# Side-chain edits in a minibinder against a fibronectin type-III domain

The target, a fibronectin type-III domain-containing protein from Euteleosteomorpha: MDPPKEMTVSYATEDSVTISWLRPFAPFDYYKMSCQSARGPVDSVVIDNNVTNYTLSSLHSATEYEINLNAVRGSQESKSITTSVFTGLTSDPLLSFLTPYDPVLPQL

The starting design, an 81-residue minibinder: SMIIRFRIKGLTIEMTISPADKERYQFVAEVRDENGNFLKRFNFFPKRKYVKSEEEIREAAERFAEIAADRVAAILAALSQ

This is the structural model for those sequences.
Amino acid sequence: MDPPKEMTVSYATEDSVTISWLRPFAPFDYYKMSCQSARGPVDSVVIDNNVTNYTLSSLHSATEYEINLNAVRGSQESKSITTSVFTGLTSDPLLSFLTPYDPVLPQL
Amino acid sequence: SMIIRFRIKGLTIEMTISPADKERYQFVAEVRDENGNFLKRFNFFPKRKYVKSEEEIREAAERFAEIAADRVAAILAALSQ
């Protein structure tokens, strides 16, 4: 069972992130998206199999989030694809005091 | 789009800068090790009002590249323990 394809971050604001991807080739029932930061995981979201775009909201500003997405069919799950995004800064990004670092579990 | 490469802490960061929309840019950092193996990708969406000139774009790219490199270096250090 193949994963979603070409996941990208299409936009982020101070409190939201929009993710876009391409549908897997194999049949599946739904997507599962997870999001985590140093403050801990956010609950997984079940996403309808007929969309290829989703916006995570109510996020902390200037924070690194790791986004994972996979497809689910019954008890089977595809591999996850992953990307990282920083939510927007409320101030000038050239200011040296801005450190959006939160500890995140080691993962490459 | 503009592409800028950095070498920080033994890592190669390829920064791709493109318009996201009228309000923001998209900066994508792709981090690779010394052998060219892909390690991690980061996305930043700074407001255009804070990054107005080519000089400011390059400065923001350097700042984002430093953040990405520091994050990957920390992950690698943790994995070596």
């Amino acid at each position: 069972m193949d994963p979603p394809k070409e996941m990208t971050v299409s936009y982020a604001t101070e409190d939201s992130v929009t993710i876009s991807w391409l549908r897997p080739f194999a049949p599946f029932d739904y997507y599962k998206m997870s999001c985590q930061s140093a403050r801990g995981p956010v609950d997984s979201v079940v996403i309808d199999n007929n969309v290829t775009n989703y916006t995570l909201s109510s996020l902390h500003s200037a924070t690194e989030y790791e986004i994972n997405l996979n497809a689910v069919r019954g008890s089977q799950e595809s591999k996850s694809i992953t990307t990282s995004v920083f939510t927007g800064l409320t101030s000038d990004p050239l200011l040296s005091f801005l450190t959006p670092y939160d500890p995140v579990l080691p993962q490459l | 789009s503009m592409i800028i490469r950095f070498r920080i802490k033994g890592l190669t960061i390829e920064m791709t800068i493109s318009p996201a929309d009228k309000e923001r840019y998209q900066f994508v950092a792709e981090v690779r090790d010394e052998n060219g193996n892909f390690l991690k990708r980061f996305n930043f969406f700074p407001k255009r009002k804070y990054v107005k000139s080519e000089e400011e774009i390059r400065e923001a790219a350097e700042r984002f590249a430093e953040i990405a490199a520091d994050r990957v270096a920390a992950i690698l250090a943790a994995l070596s323990q």

The site centers on two stretches of the target, Val9 to Glu14 and Thr83 to Phe86. The binder's fourth strand pairs with the latter through backbone hydrogen bonds, while its second and third strands gather around the target's Tyr11. The target's Glu14, Glu64 and Glu66 offer negative charges, and its proline-rich tail runs along the binder's helix.

Every structure and binding outcome here comes from prediction, and none from measurement. Each variant is compared with the baseline, the best design up to that point.

## 1. Phenylalanine 44 to leucine

After the edit of phenylalanine 44 to leucine, the predicted affinity for the target is much lower. In the baseline, Phe44 on the binder's fourth strand lies against the target's Phe86. The variant cannot be placed reliably, so its contacts are unknown. Leucine is still hydrophobic, which suggests that the size or flat face of the ring matters. Phe44 stays.

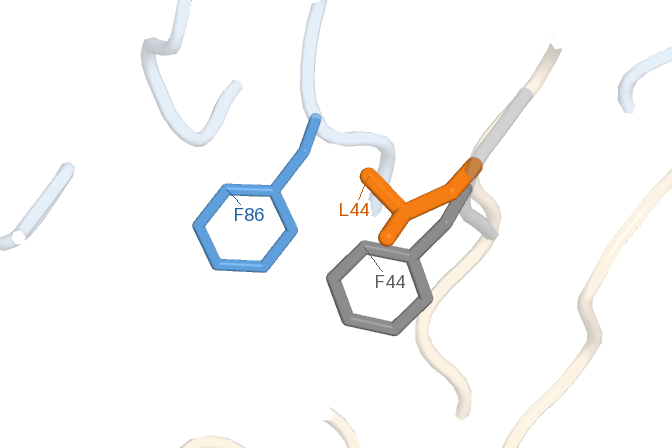
Phenylalanine 44 to leucine, overlaid on the baseline pose near Phe86, with the old side chain gray, the new one orange and target residues blue. These views use one predicted model apiece and draw its polar contacts as dashes; the text counts only contacts that most of the models share.

## 2. Lysine 40 to arginine

With lysine 40 changed to arginine, the binder's modelled hold on the target tightens. Lys40, on the fourth strand, forms a salt bridge with the target's Glu66. Arginine keeps it, adds one to Glu64 and hydrogen-bonds to Ser84, probably because its broad guanidinium group can serve several partners at once. Neighboring contacts shift, and the binder's Arg41 loses its backbone pairing with the target's Ser84. This variant becomes the baseline.

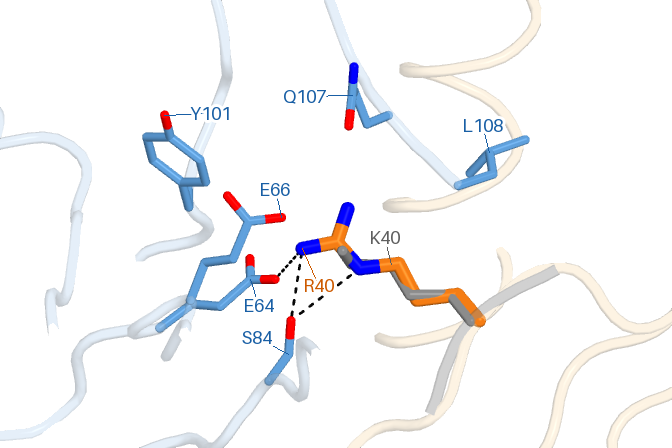
Lysine 40 to arginine, with the target's Glu64, Glu66 and Ser84.

## 3. Phenylalanine 45 to valine

Changing phenylalanine 45 to valine is predicted to render the binder far less potent at binding the target. From the loop after the fourth strand, Phe45 covers the target's Val9, Ser10, Tyr11, Ala12 and Val85. No dependable binding arrangement emerges with valine, which is presumably too small to span that patch. The edit is dropped.

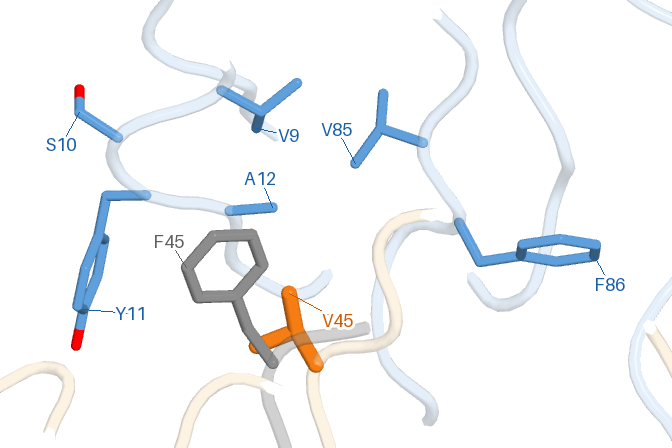
Valine in place of phenylalanine 45, overlaid on the baseline pose beside the target's Val9 to Ala12, Val85 and Phe86.

## 4. Alanine 78 to glutamate

The prediction for alanine 78 to glutamate is poorer binding. Neither side chain at this helix position touches the target consistently in this comparison. Elsewhere on the helix, Ile67, Arg71 and Ile75 lose contacts with the target's Leu98, Tyr101 and Pro106, respectively. The added charge may indirectly unsettle this largely nonpolar stretch of tail. Ala78 is retained.

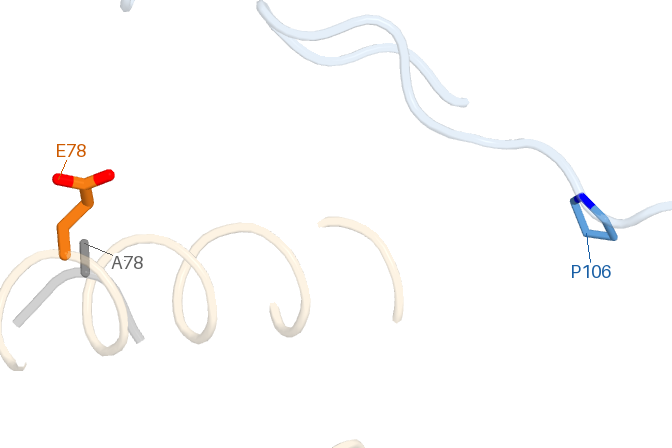
Alanine 78 to glutamate, with the target's Pro106.

## 5. Alanine 20 to methionine

After the edit of alanine 20 to methionine, the computed affinity is lower. Ala20, on the second strand, rests against the target's Tyr11, and methionine extends this contact to Ala12. However, the binder's Arg24 loses its packing and hydrogen bond with Tyr11, and Arg40 its salt bridge to Glu64. Despite some gains along the fourth strand, the bulkier residue seems to crowd the group around Tyr11. The baseline stands.

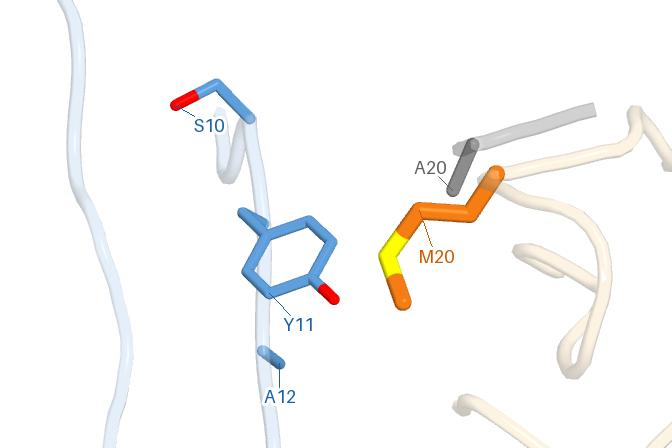
Alanine 20 to methionine, beside the target's Ser10, Tyr11 and Ala12.

## 6. Phenylalanine 45 to tryptophan

With phenylalanine 45 changed to tryptophan, the predicted hold loosens sharply. The model finds no trustworthy placement for this variant. Aromatic character alone is evidently insufficient, and the larger indole may not fit where the phenyl ring sits, between the target's Val9 to Ala12 stretch and Val85. Phe45 stays.

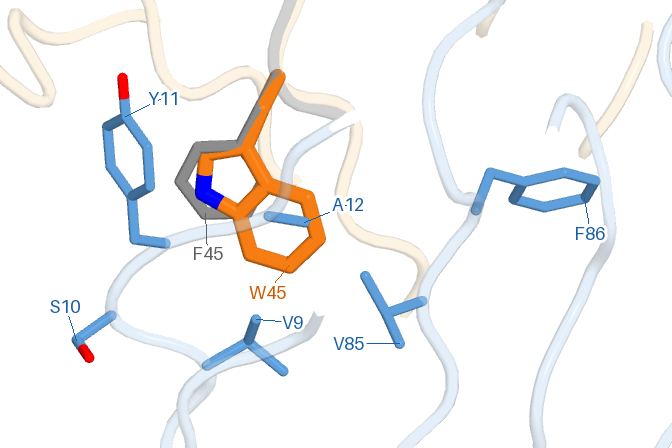
Tryptophan in place of phenylalanine 45, overlaid on the baseline pose near the target's Val9 to Ala12, Val85 and Phe86.

## 7. Arginine 71 to asparagine

Changing arginine 71 to asparagine is expected to make the binder much less potent. From the helix, Arg71 forms a salt bridge with the target's Glu64, lies along Pro100 and Tyr101, and hydrogen-bonds to the Tyr101 backbone. The variant's position on the target is uncertain. A short amide probably cannot replace the reach and broad charged tip that link Glu64 to the tail. The edit is set aside.

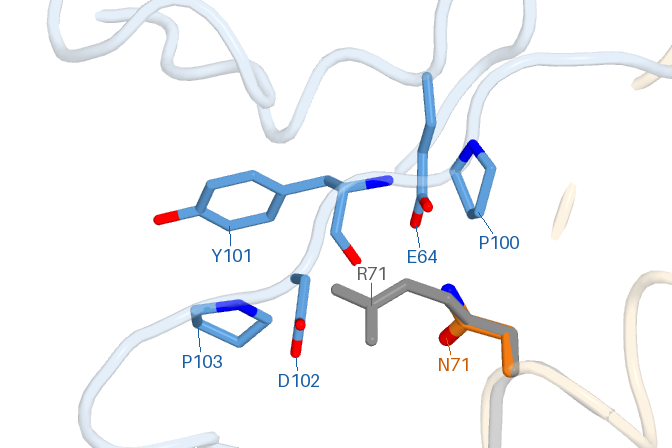
Arginine 71 to asparagine, overlaid on the baseline pose with the target's Glu64 and Pro100 to Pro103.

## 8. Asparagine 43 to tyrosine

For asparagine 43 to tyrosine, the modelled result is improved binding. Both residues pair the fourth strand's backbone with the target's Ser84 and Phe86, and both touch Val9 and Val85. Tyrosine gives up an additional hydrogen bond to the Ser84 backbone but spreads onto Thr8 and Thr83. The wider packing appears to outweigh this loss, along with those of the binder's Arg24 hydrogen bond to Tyr11 and Arg40 salt bridge to Glu64. Tyr43 joins Arg40 in the baseline.

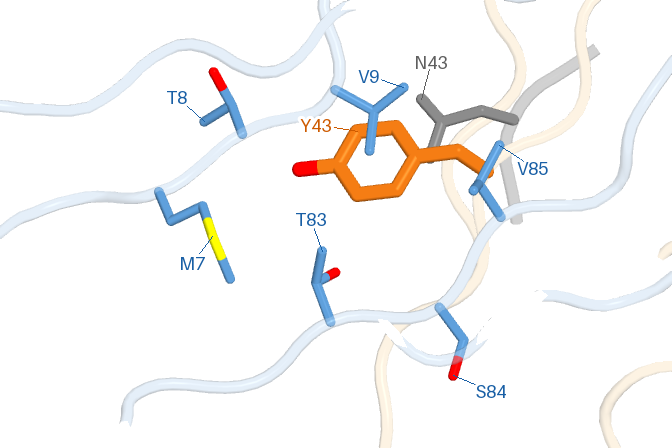
Asparagine 43 to tyrosine, among the target's Met7 to Val9 and Thr83 to Val85.

## 9. Alanine 20 to glycine

After the edit of alanine 20 to glycine, the expected affinity is far lower. Without the methyl group, the position has no lasting contact with the target's Tyr11, and the binder's Gln26 loses its hydrogen bond to the Val9 backbone. Glycine may also make the strand more flexible. Taken with methionine, this suggests a snug space suited to alanine, which stays.

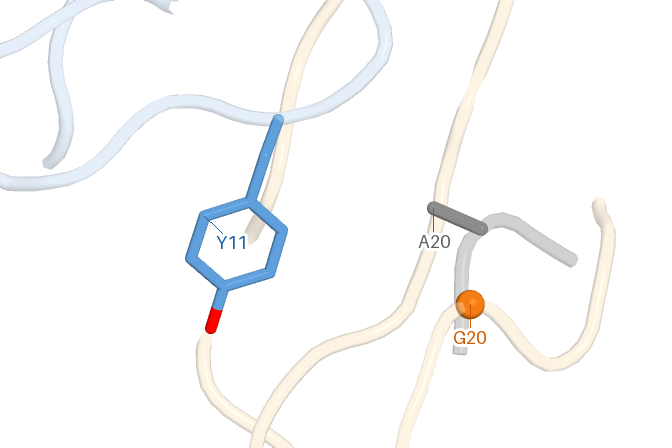
Alanine 20 to glycine, next to the target's Tyr11.

## 10. Phenylalanine 45 to isoleucine

With phenylalanine 45 changed to isoleucine, the computed hold loosens greatly. Isoleucine still meets the target's Tyr11 and Ala12 but misses Val9, Ser10 and Val85. The binder's Ala20, Gln26 and Phe44 also lose contacts, though Arg24 and Phe64 gain some. The ring therefore seems to help seat the surrounding interface, and it is retained.

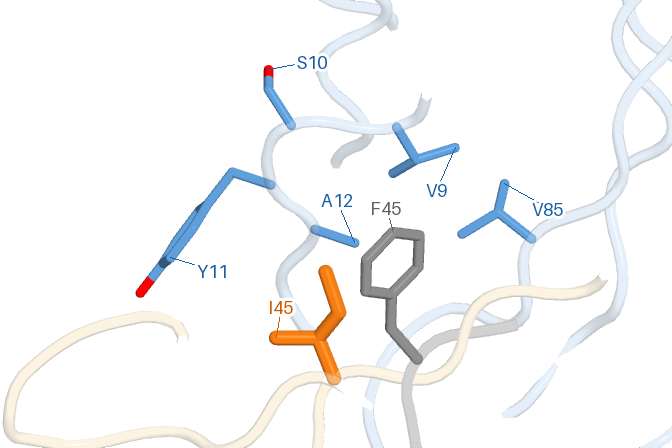
Phenylalanine 45 to isoleucine, with the target's Val9 to Ala12 and Val85.

## 11. Glutamate 23 to alanine

Changing glutamate 23 to alanine leaves the binder about equally potent in the prediction. Either residue at this loop position only grazes the target's Tyr11, so the carboxylate apparently contributes little directly. The baseline keeps Glu23.

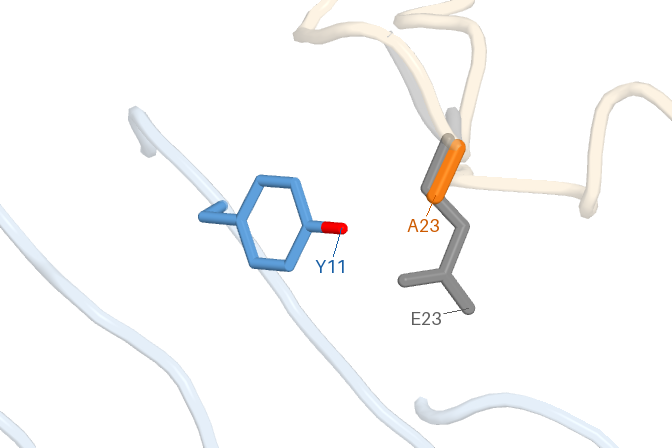
Glutamate 23 to alanine, near the target's Tyr11.

## 12. Phenylalanine 45 to leucine

The forecast for phenylalanine 45 to leucine is much poorer binding. The phenyl ring's contacts with the target's Val9 to Ala12 and Val85 give way to an unresolved arrangement. Leucine is a common substitute for phenylalanine, but alongside valine, isoleucine and tryptophan it points to a need for a particular shape as well as hydrophobicity. Phe45 remains.

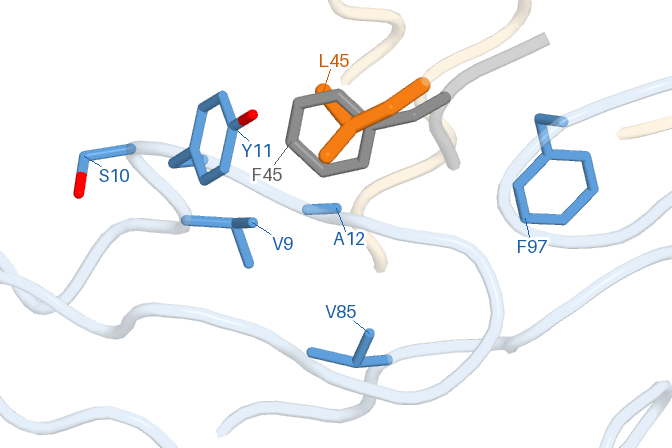
Leucine in place of phenylalanine 45, overlaid on the baseline pose with the target's Val9 to Ala12, Val85 and Phe97.

## 13. Lysine 49 to asparagine

After the edit of lysine 49 to asparagine, the predicted affinity is essentially the same. This binder loop position makes no persistent contact with the target in either form, so removing its charge has no evident interaction to disturb. The edit is not carried forward.

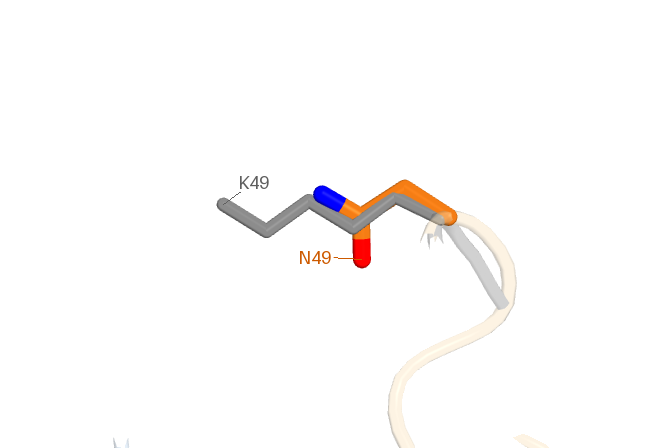
Lysine 49 to asparagine, with the baseline overlaid on the variant's pose and no target residue close enough to draw.

## 14. Arginine 41 to histidine

With arginine 41 changed to histidine, the modelled hold tightens. In the current baseline, this fourth-strand residue again pairs with the target's Ser84 through its backbone. His41 keeps that pairing and adds a backbone hydrogen bond to Thr83. The binder's Arg40 also settles against Thr83, and its Arg63 hydrogen-bonds to the target's Leu94 backbone. The imidazole makes no evident contact itself, so the benefit may come from better seating of the strand. This variant becomes the baseline.

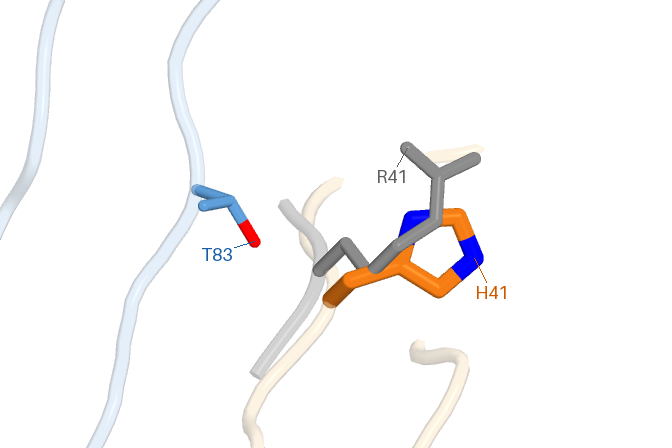
Arginine 41 to histidine, beside the target's Thr83.

## 15. Glutamate 23 to glutamine

Changing glutamate 23 to glutamine is predicted to render the binder far less potent. Glu23 only brushes the target's Tyr11, yet the variant yields no reliable complex. The contacts do not explain this, and lost charge alone is an unconvincing cause, since alanine was tolerated on the previous baseline. Glu23 stays.

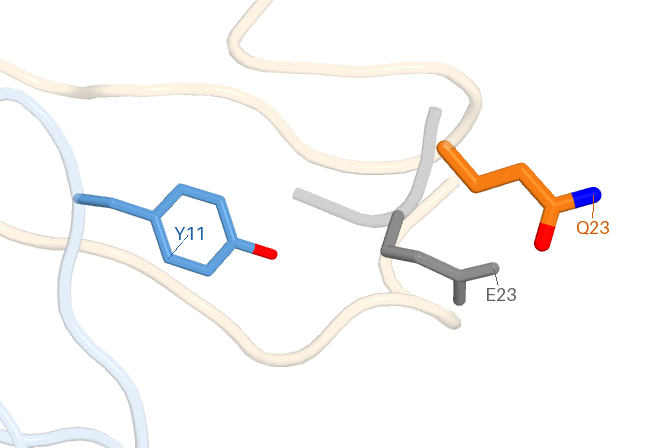
Glutamate 23 to glutamine, overlaid on the baseline pose near the target's Tyr11.

## 16. Arginine 71 to lysine

For arginine 71 to lysine, the computed result is much poorer binding. Lysine preserves the salt bridge to the target's Glu64 but no longer lies against Tyr101, and the binder's Arg63 loses its hydrogen bond to Leu94. Positive charge is thus not enough, and the flat guanidinium group probably helps hold the target's tail. Arg71 is retained.

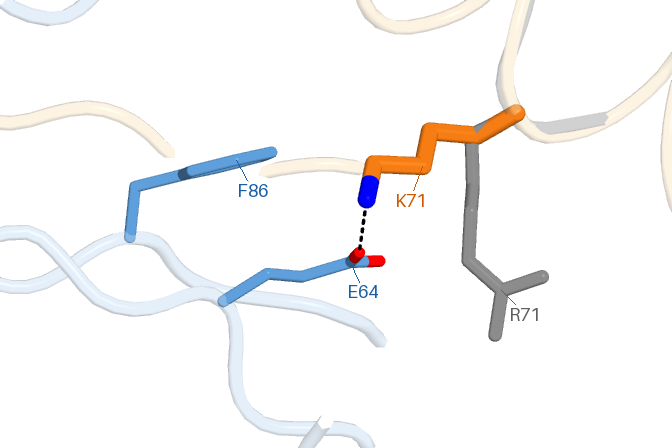
Arginine 71 to lysine, with the baseline overlaid on the variant's pose beside the target's Glu64 and Phe86.

## The resulting design

The best design is variant 14, which carries lysine 40 to arginine, arginine 41 to histidine and asparagine 43 to tyrosine, all on the fourth strand. Its interface is modelled with confidence, and it is predicted to bind far better than the starting design.

Its sequence: SMIIRFRIKGLTIEMTISPADKERYQFVAEVRDENGNFLRHFYFFPKRKYVKSEEEIREAAERFAEIAADRVAAILAALSQ

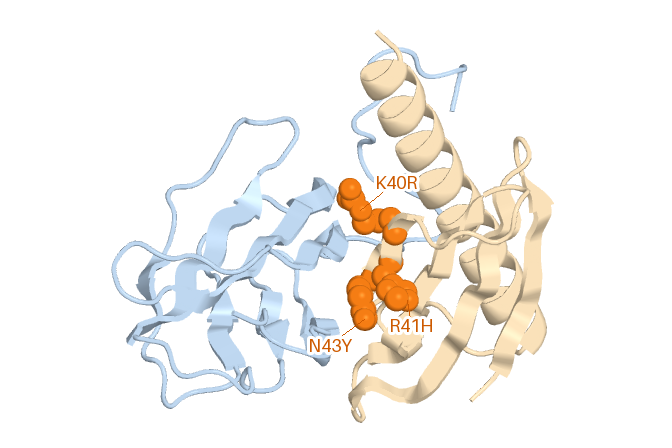
The final complex, with the target pale blue, the binder pale orange and the side chains that differ from the start as orange spheres.

## What the target wants from a binder

The predictions favor a binder strand paired with the target's Ser84 and Phe86. Along it, they prefer arginine at 40 for Glu66 and Ser84, histidine at 41, whose backbone meets Thr83, and tyrosine at 43 to cover Thr8, Val9 and Val85.

They also favor keeping the binder's close-fitting residues: Phe44 against the target's Phe86, Phe45 over Val9 to Ala12, Ala20 against Tyr11, and Arg71 between Glu64 and Tyr101. The binder's Asp21, Arg24, Gln26, Phe42, Lys47, Tyr50, Arg63 and Ile67 complete the modelled interface but are untested.

The predictions argue against aliphatic replacements for Phe44 or Phe45, a larger ring at 45, methionine or glycine at 20, lysine or asparagine at 71, and glutamate at 78. Position 49 tolerates asparagine and position 23 alanine, but glutamine at 23 is disfavored for reasons the structures leave open.